# Mutational analysis of a minibinder against ribosomal protein bL21

The target is bL21, a protein of the bacterial large ribosomal subunit. Its binding site consists mainly of strands and loops, with a mix of hydrophobic, polar and charged side chains.

Target sequence: MYAIVTTGGKQYKVAKGDIIDVEKLDVQPGDKVKLDVILLNDGKKTVVDADALSKKKVTCEVVDQFKGEKVTVFKFKKRKRYHRTRGHRQNLTRLQVSNMPTTRSAAAKTASTEDAPAE

Starting binder, a 74-residue helical miniprotein: PPYYPPGMSVAARERMMQRDLRDFLLEEIDKAINERASKRAIYRLRDMLKNYMRQQPPTRYVIEALRRLERRLQ

Co-folded model of the target and the binder:
Amino acid sequence: MYAIVTTGGKQYKVAKGDIIDVEKLDVQPGDKVKLDVILLNDGKKTVVDADALSKKKVTCEVVDQFKGEKVTVFKFKKRKRYHRTRGHRQNLTRLQVSNMPTTRSAAAKTASTEDAPAE
Amino acid sequence: PPYYPPGMSVAARERMMQRDLRDFLLEEIDKAINERASKRAIYRLRDMLKNYMRQQPPTRYVIEALRRLERRLQ
């Protein structure tokens, strides 16, 4: 099962348990974020209809906030001492996908609810 | 699930993810056109493809896929 989600004007293909680096979000590590779904594939069917997806979200947990690094030219000049990069760095948020929406809702939760062991 | 080798830079991982997304979109577009998906679905796929094109230089295949979608919407 996969979904395509959108955040920060970019699209990401995700599945449960994936870790992705997205455009920075104003969140803290440990927070949960819900991302809008624009395509959902359950392994058999692909859903792209906006109305069918409007209420579906992918839930992620924020893992980290960090700056990506610019690639530095290898040993471009060994005389550069210890300051190697000064370029622009992307602000990124690392997310882990914790929950995927379903394409159908079976009998929701007629599970065994039982007496919690009260005493 | 995408598997990226250890030591790959964040930028390189992003490029691979975008390439995988592109290929996935092209496949879904081809399916949708061949199966005569609704115009609403075609609009959605066109919007997704245009969003990809704003972030990545389009290949010839991406440009052709966009033309196919737009012909379907006329």

All structures and binding outcomes here are computed, and none is confirmed by experiment.

In the starting model, binder Leu21, Phe24 and Met48 together cover target Ile4, Ile38 and Leu39. Binder Arg13 and Glu14 form salt bridges with target Asp21 and Lys10, respectively. Each trial mutates the best design so far, called the parent, and is compared with it.

## 1. R40A and R44Y

In the computational screen, R40A with R44Y is predicted to weaken binding. In the parent's helix 2, Arg40 grazes target Asp49, while Arg44 hydrogen-bonds to the backbone of target Ile38 and Val48 and lies against Val48 and Ala50. The mutant cannot be placed reliably. A rigid tyrosine may be unable to reproduce arginine's hydrogen bonds, although the two mutations are not separated.

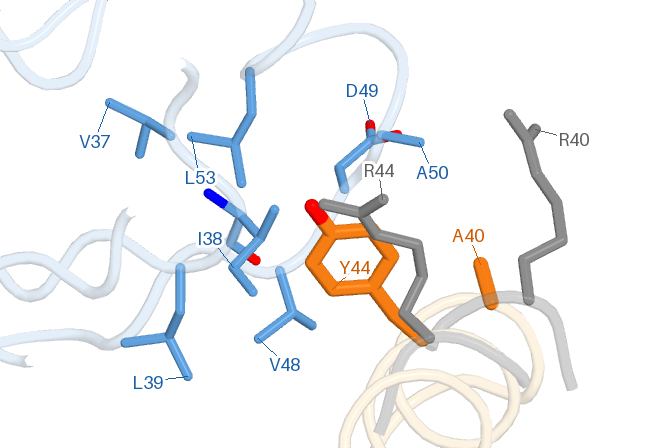
R44Y and R40A near target Ile38, Val48, Asp49 and Ala50, with old side chains gray, new ones orange and target residues blue. The close-ups each come from a single predicted structure, whose polar contacts are dashed; a bond that most other predictions lack is treated as absent in the text.

## 2. L45M and Y52H

Carrying L45M and Y52H, the binder is predicted to bind far more readily. In helix 2, Leu45 rests against target Val48, which Met45 only brushes, and both tyrosine and histidine at position 52 scarcely reach target Gln11. Elsewhere, binder Val10 gains packing and a backbone hydrogen bond with target Glu69, and binder Leu21 meets target Lys13. The benefit may therefore come from a reseating of helix 1. Both mutations are carried forward.

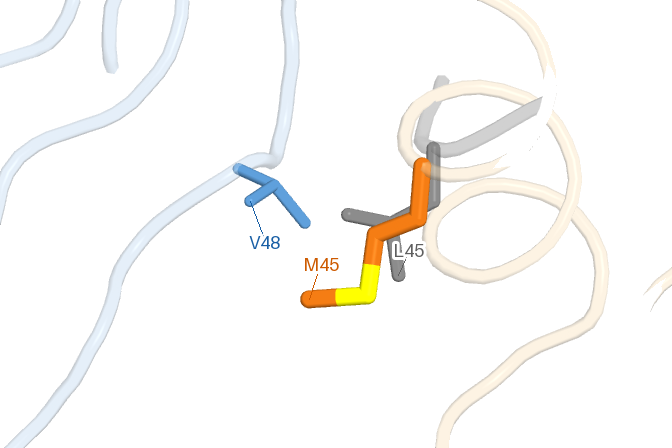
L45M beside target Val48.

## 3. R40K and N51Y

With R40K and N51Y applied, predicted binding is roughly maintained. Lys40 just reaches target Asp49, whereas Arg40 has no lasting contact in this parent. Tyr51, also in helix 2, keeps asparagine's hydrogen bond to the target Gly9 backbone and its contact with Gln11, and adds packing against Gly9. Binder Arg44, Met45 and Met48 also gain packing, but the helix 1 contacts acquired in trial 2 disappear, which may offset the gains. The parent is retained.

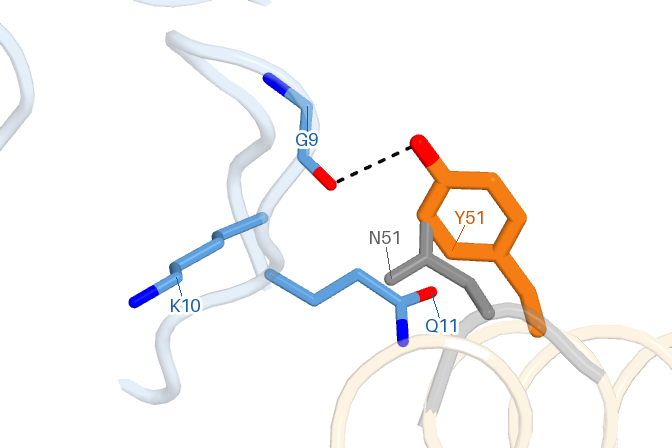
N51Y beside target Gly9, Lys10 and Gln11.

## 4. N51Y

If N51Y is made alone, binding is expected to be far poorer. The parent's Asn51 bonds to the target Gly9 backbone and leans on Gln11, but the mutant yields no dependable complex for comparison. This design differs from that of trial 3 only at position 40, so Lys40 appears to make the bulky tyrosine tolerable. The single mutation is dropped.

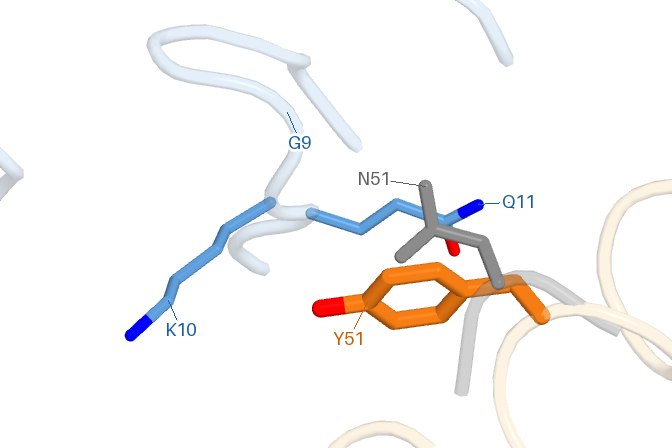
The N51Y site with target Gly9, Lys10 and Gln11.

## 5. L73A

L73A pushes predicted binding downward. Position 73 lies in helix 3, where neither leucine nor alanine holds a contact with the target, so the interface does not explain the result. The smaller side chain might alter packing within the binder. The parent is unchanged.

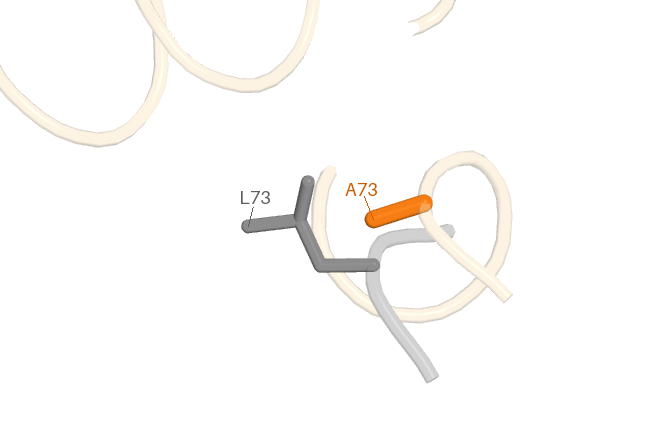
L73A, with no target residue near enough to draw.

## 6. R40K, N51Y and L73A

The screen predicts that R40K, N51Y and L73A together strengthen binding. Unlike the parent's Arg40, Lys40 forms a salt bridge with target Asp49. Tyr51 again adds packing against target Gly9, while position 73 stays off the interface. Binder Arg44, Met45 and Met48 gain packing with target Val48, Leu39 and Ile4, respectively, as some packing with target Ile19, Lys13 and Thr46 is lost.

Only L73A distinguishes this design from that of trial 3, so a mutation that is unfavorable alone helps here, presumably indirectly. All three mutations are carried forward.

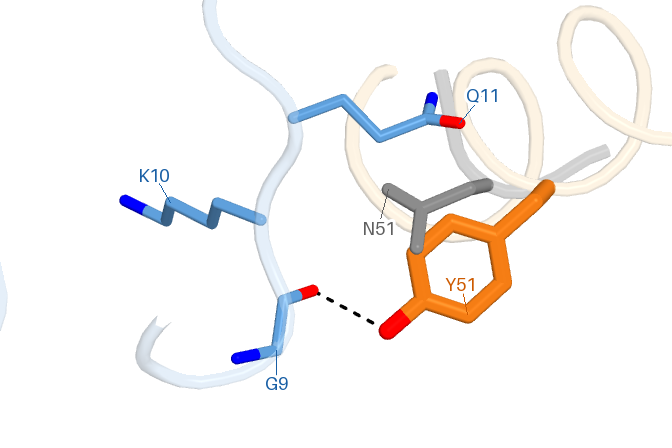
N51Y and neighboring target residues Gly9, Lys10 and Gln11.

## 7. V62E

Carrying V62E, the binder is predicted to bind far less readily. Neither residue at this helix 3 position engages the target. Even so, binder Met48 loses its packing with target Ile4 and its backbone hydrogen bond to Gln11, and binder Tyr51 loses packing with target Gly9. Replacing a hydrophobic side chain with a charged one may disturb how helix 3 supports helix 2. The mutation is discarded.

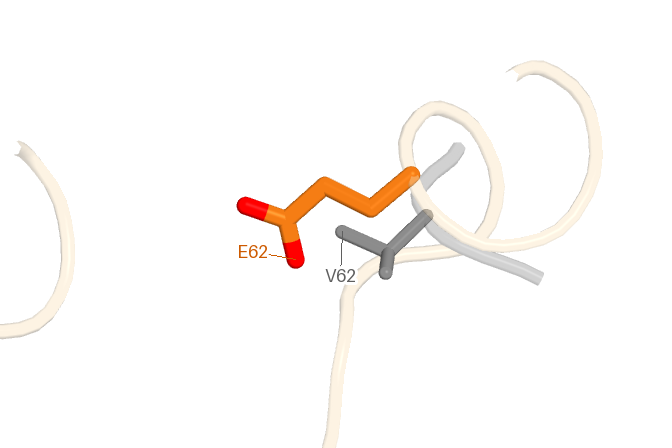
V62E, with no target residue within drawing range.

## 8. F24M and Q55M

With F24M and Q55M applied, predicted binding is greatly reduced. Phe24 in helix 1 spans target Tyr2, Ile4, Lys13 and Leu39, whereas Met24 reaches only Tyr2 and Lys13. In helix 2, Met55 gives up glutamine's faint contact with target Gly9, and several other packing contacts rearrange. The broad aromatic ring probably covers the hydrophobic patch better than a narrow chain does, though Q55M may share responsibility. Neither mutation is kept.

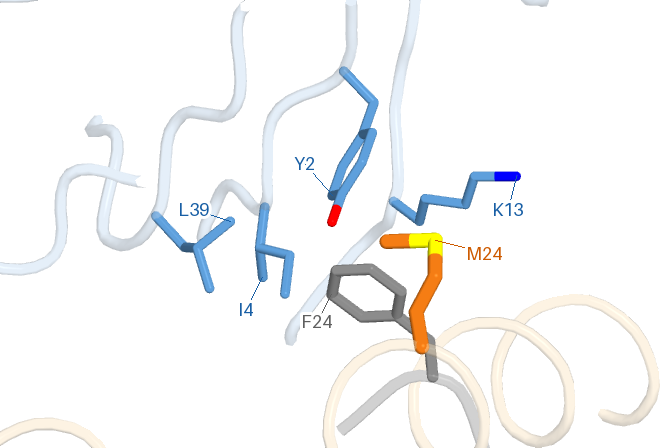
F24M among target Tyr2, Ile4, Lys13 and Leu39.

## 9. Q18I and A41I

If Q18I and A41I are made, binding is expected to be much poorer. Gln18 in helix 1 hydrogen-bonds to the target Gln11 backbone, and Ala41 in helix 2 lightly touches target Val48. The mutant's position on the target is uncertain. An isoleucine side chain cannot supply that hydrogen bond and may be too bulky at position 41, so either change could be responsible. The parent stands.

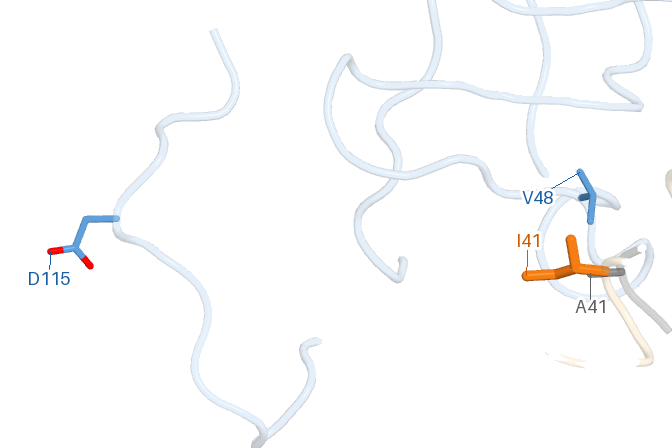
A41I with target Val48 and Asp115.

## 10. Q56Y

Q56Y moves predicted binding upward. Gln56, in the loop after helix 2, has no persistent target contact, while Tyr56 grazes target Lys10. An aromatic ring can lie favorably along a lysine side chain, but so light a contact is at most a partial explanation. The mutation is carried forward.

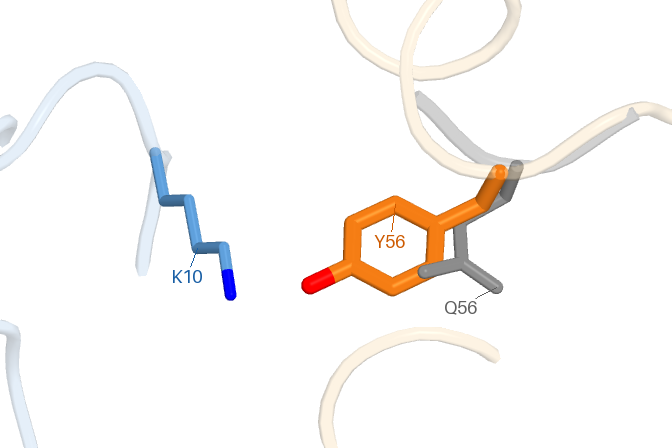
Q56Y beside target Lys10.

## 11. M48I

In the screen, M48I is predicted to weaken binding. Met48 in helix 2 nestles against target Ile4, Ile38 and Leu39, and its backbone hydrogen-bonds to target Gln11. Ile48 retains only the Ile38 contact, although binder Ala11 gains a backbone hydrogen bond to target Glu69. Both side chains are hydrophobic, which suggests that the patch needs the reach and flexibility of unbranched methionine. Met48 is retained.

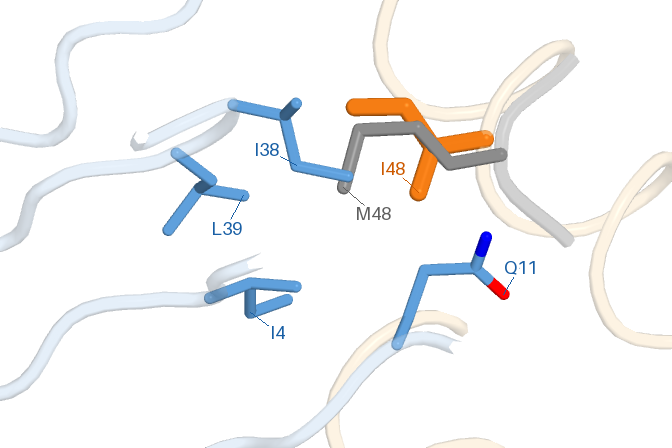
M48I among target Ile4, Gln11, Ile38 and Leu39.

## 12. M48Y and H52N

Bearing M48Y and H52N, the binder is predicted to engage the target far less readily. In the parent, Met48 fills the hydrophobic patch and His52 only skims target Gln11. No trustworthy arrangement emerges for the mutant. Tyrosine may be too large and rigid for the space methionine occupies, but an effect of H52N cannot be excluded. Both mutations are dropped.

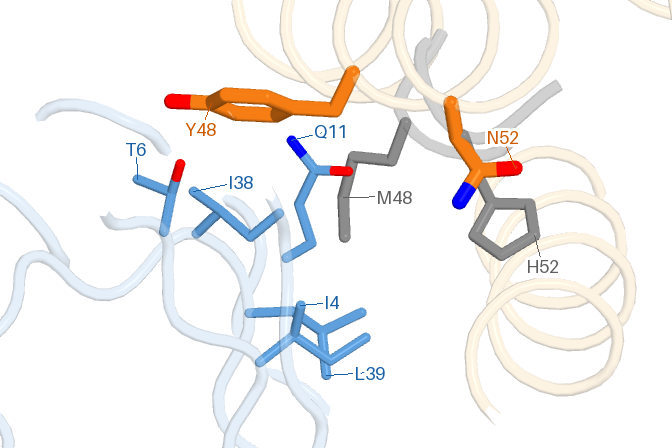
M48Y and H52N near target Ile4, Thr6, Gln11, Ile38 and Leu39.

## 13. R13T and E28I

With R13T and E28I applied, computed binding falls sharply. In helix 1, Arg13 forms a salt bridge with target Asp21 and a hydrogen bond to the Ile19 backbone, and the shorter Thr13 makes neither. Ile28 exchanges glutamate's hydrogen bond to target Thr46 for a marginal contact with Leu39. Binder Arg44 gains contacts, while Met45 and Met48 lose some packing. The loss of polar anchors at both ends of the helix is a plausible cause. The parent is retained.

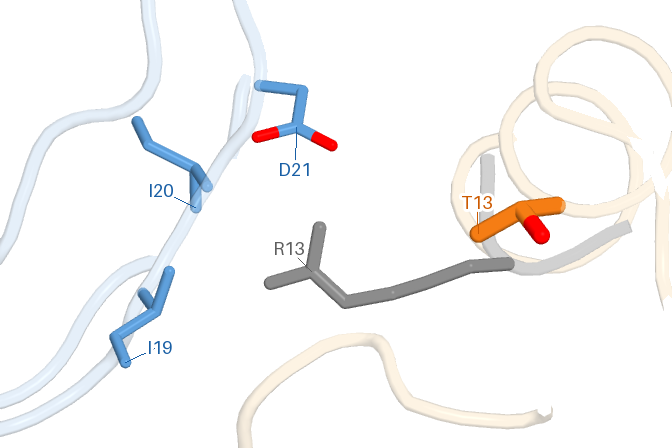
R13T beside target Ile19, Ile20 and Asp21.

## 14. R13N, E14D and R44I

If R13N, E14D and R44I are made, binding is expected to be far poorer. Asn13 loses arginine's links to target Ile19 and Asp21. Asp14 keeps glutamate's charge but loses its salt bridge, only brushing target Lys10 and Tyr12. Ile44 lies against target Val48 and Asp49 without arginine's hydrogen bond to the Val48 backbone. Gains elsewhere, including a salt bridge from binder Lys40 to target Asp51, do not compensate. All three side chains are shorter, suggesting that reach matters, and none is kept.

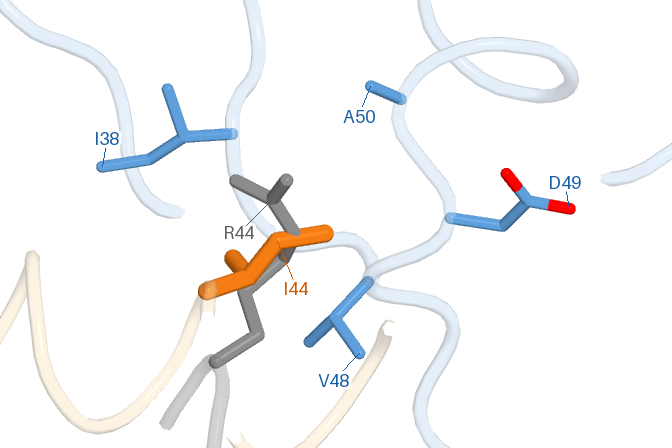
R44I near target Ile38, Val48, Asp49 and Ala50.

## 15. S9T, R13G and M48T

Together, S9T, R13G and M48T drive predicted binding steeply downward. The parent's Ser9, in a loop, hardly contacts target Glu69, whereas Arg13 pairs with target Asp21 and Met48 covers the hydrophobic patch. The mutant has no well-defined binding mode. Glycine removes the charge and can destabilize a helix, and threonine is probably too short and polar for the patch, but their individual effects are unresolved. The parent is unchanged.

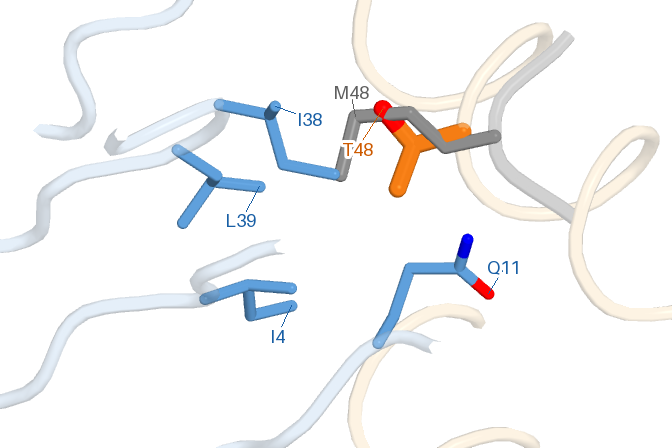
M48T with target Ile4, Gln11, Ile38 and Leu39.

## 16. M48Y and H52L

The screen predicts that M48Y with H52L greatly weakens binding. The mutations replace the well-packed Met48 and the histidine at the edge of target Gln11, and the resulting complex is too uncertain to assign contacts. Tyr48 fares similarly with polar Asn52 in trial 12 and with nonpolar Leu52 here. This points toward the tyrosine, although both designs also lack His52. Neither mutation is adopted.

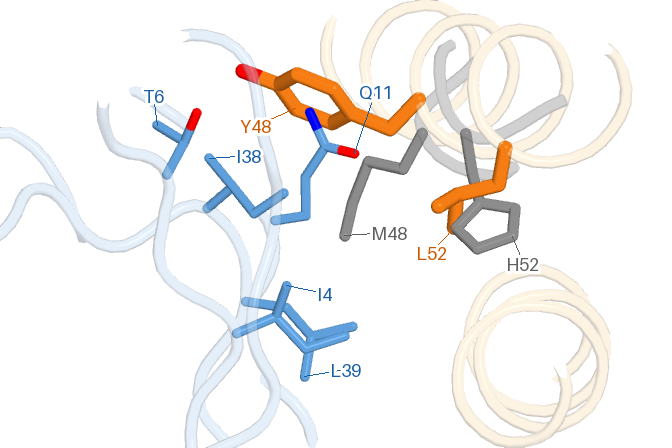
M48Y and H52L near target Ile4, Thr6, Gln11, Ile38 and Leu39.

## 17. R13D, F24Y and A41S

Carrying R13D, F24Y and A41S, the binder is expected to bind far less readily. It cannot be positioned with confidence, so any explanation rests on the parent's contacts. Asp13 would put a like charge where arginine pairs with target Asp21. Tyr24 adds a hydroxyl to the ring covering target Ile4 and Leu39, and Ser41 adds another beside target Val48. Both repulsion and the burial of polar groups may contribute. The parent stands.

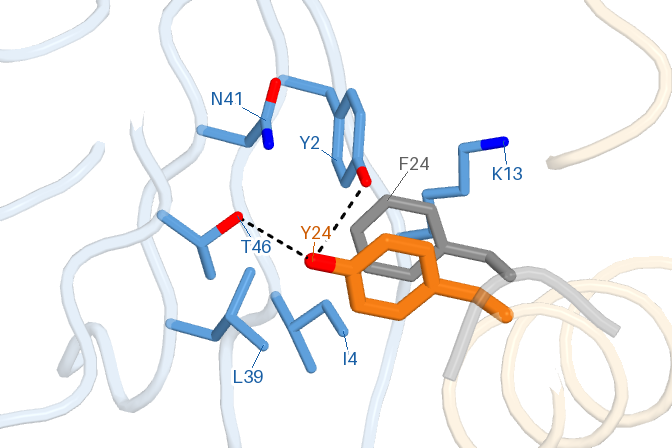
F24Y among target Tyr2, Ile4, Lys13, Leu39, Asn41 and Thr46.

## 18. R44L and Y51T

With R44L and Y51T applied, modelled binding is greatly reduced. Leu44 still rests on target Val48 but lacks arginine's hydrogen bond to its backbone. Thr51 keeps contact with target Gln11 but loses tyrosine's packing and hydrogen bond at Gly9. Binder Met45 also loses packing with target Leu39 and Val48, while binder Ala11 gains a backbone hydrogen bond to target Glu69. Removing both polar links may loosen helix 2 from the target. Neither mutation is kept.

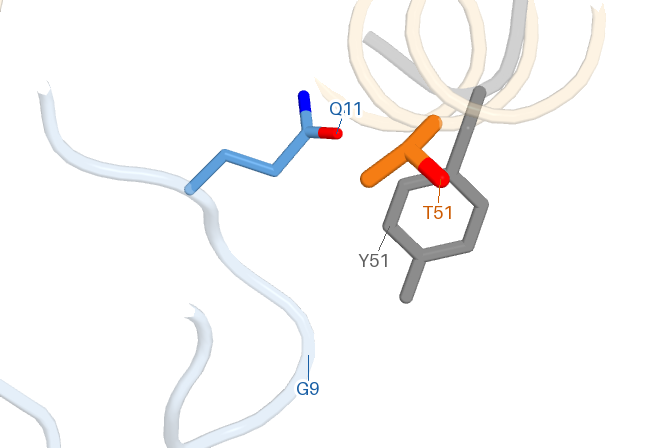
Y51T beside target Gly9 and Gln11.

## Final design

The best design comes from trial 10 and carries R40K, L45M, N51Y, Y52H, Q56Y and L73A. It is predicted to bind far better than the starting design, and its interface is modelled with confidence.

Final sequence: PPYYPPGMSVAARERMMQRDLRDFLLEEIDKAINERASKKAIYRMRDMLKYHMRQYPPTRYVIEALRRLERRAQ

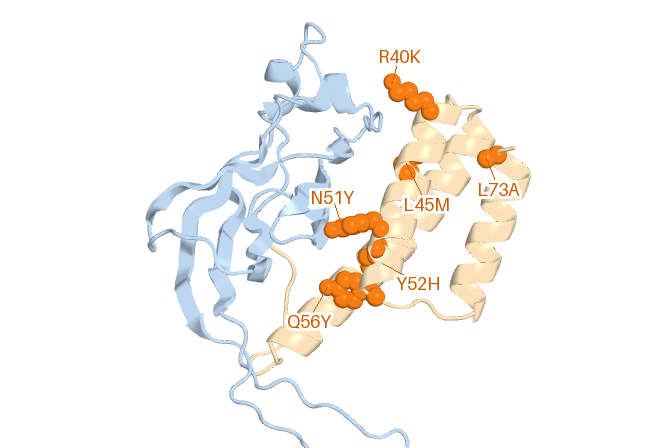
The final complex, with the target pale blue, the binder pale orange and side chains that differ from the start as orange spheres.

## What the target wants from a binder

The predictions favor a closely fitted hydrophobic center over target Ile4, Ile38 and Leu39, supplied by binder Leu21, aromatic Phe24, and flexible Met45 and Met48. The evidence is most direct at position 48, where even isoleucine lowers predicted binding.

Around this center, they favor long polar side chains, although the support comes mostly from combined mutations. Binder Arg13, Glu14 and Lys40 pair with target Asp21, Lys10 and Asp49, respectively. Binder Gln18, Arg44 and Tyr51 hydrogen-bond to the target backbone at Gln11, Val48 and Gly9, and binder Glu28 bonds to target Thr46. In the binder, Tyr51 is favored only in the company of Lys40 and Ala73, Met45 and His52 are favored as a pair, and Tyr56 helps at the rim.

The predictions argue against shortening these polar anchors or making them hydrophobic, placing an acid opposite target Asp21, or using branched or aromatic residues at binder position 48. They also disfavor glutamate in place of binder Val62, even though that position lies off the interface.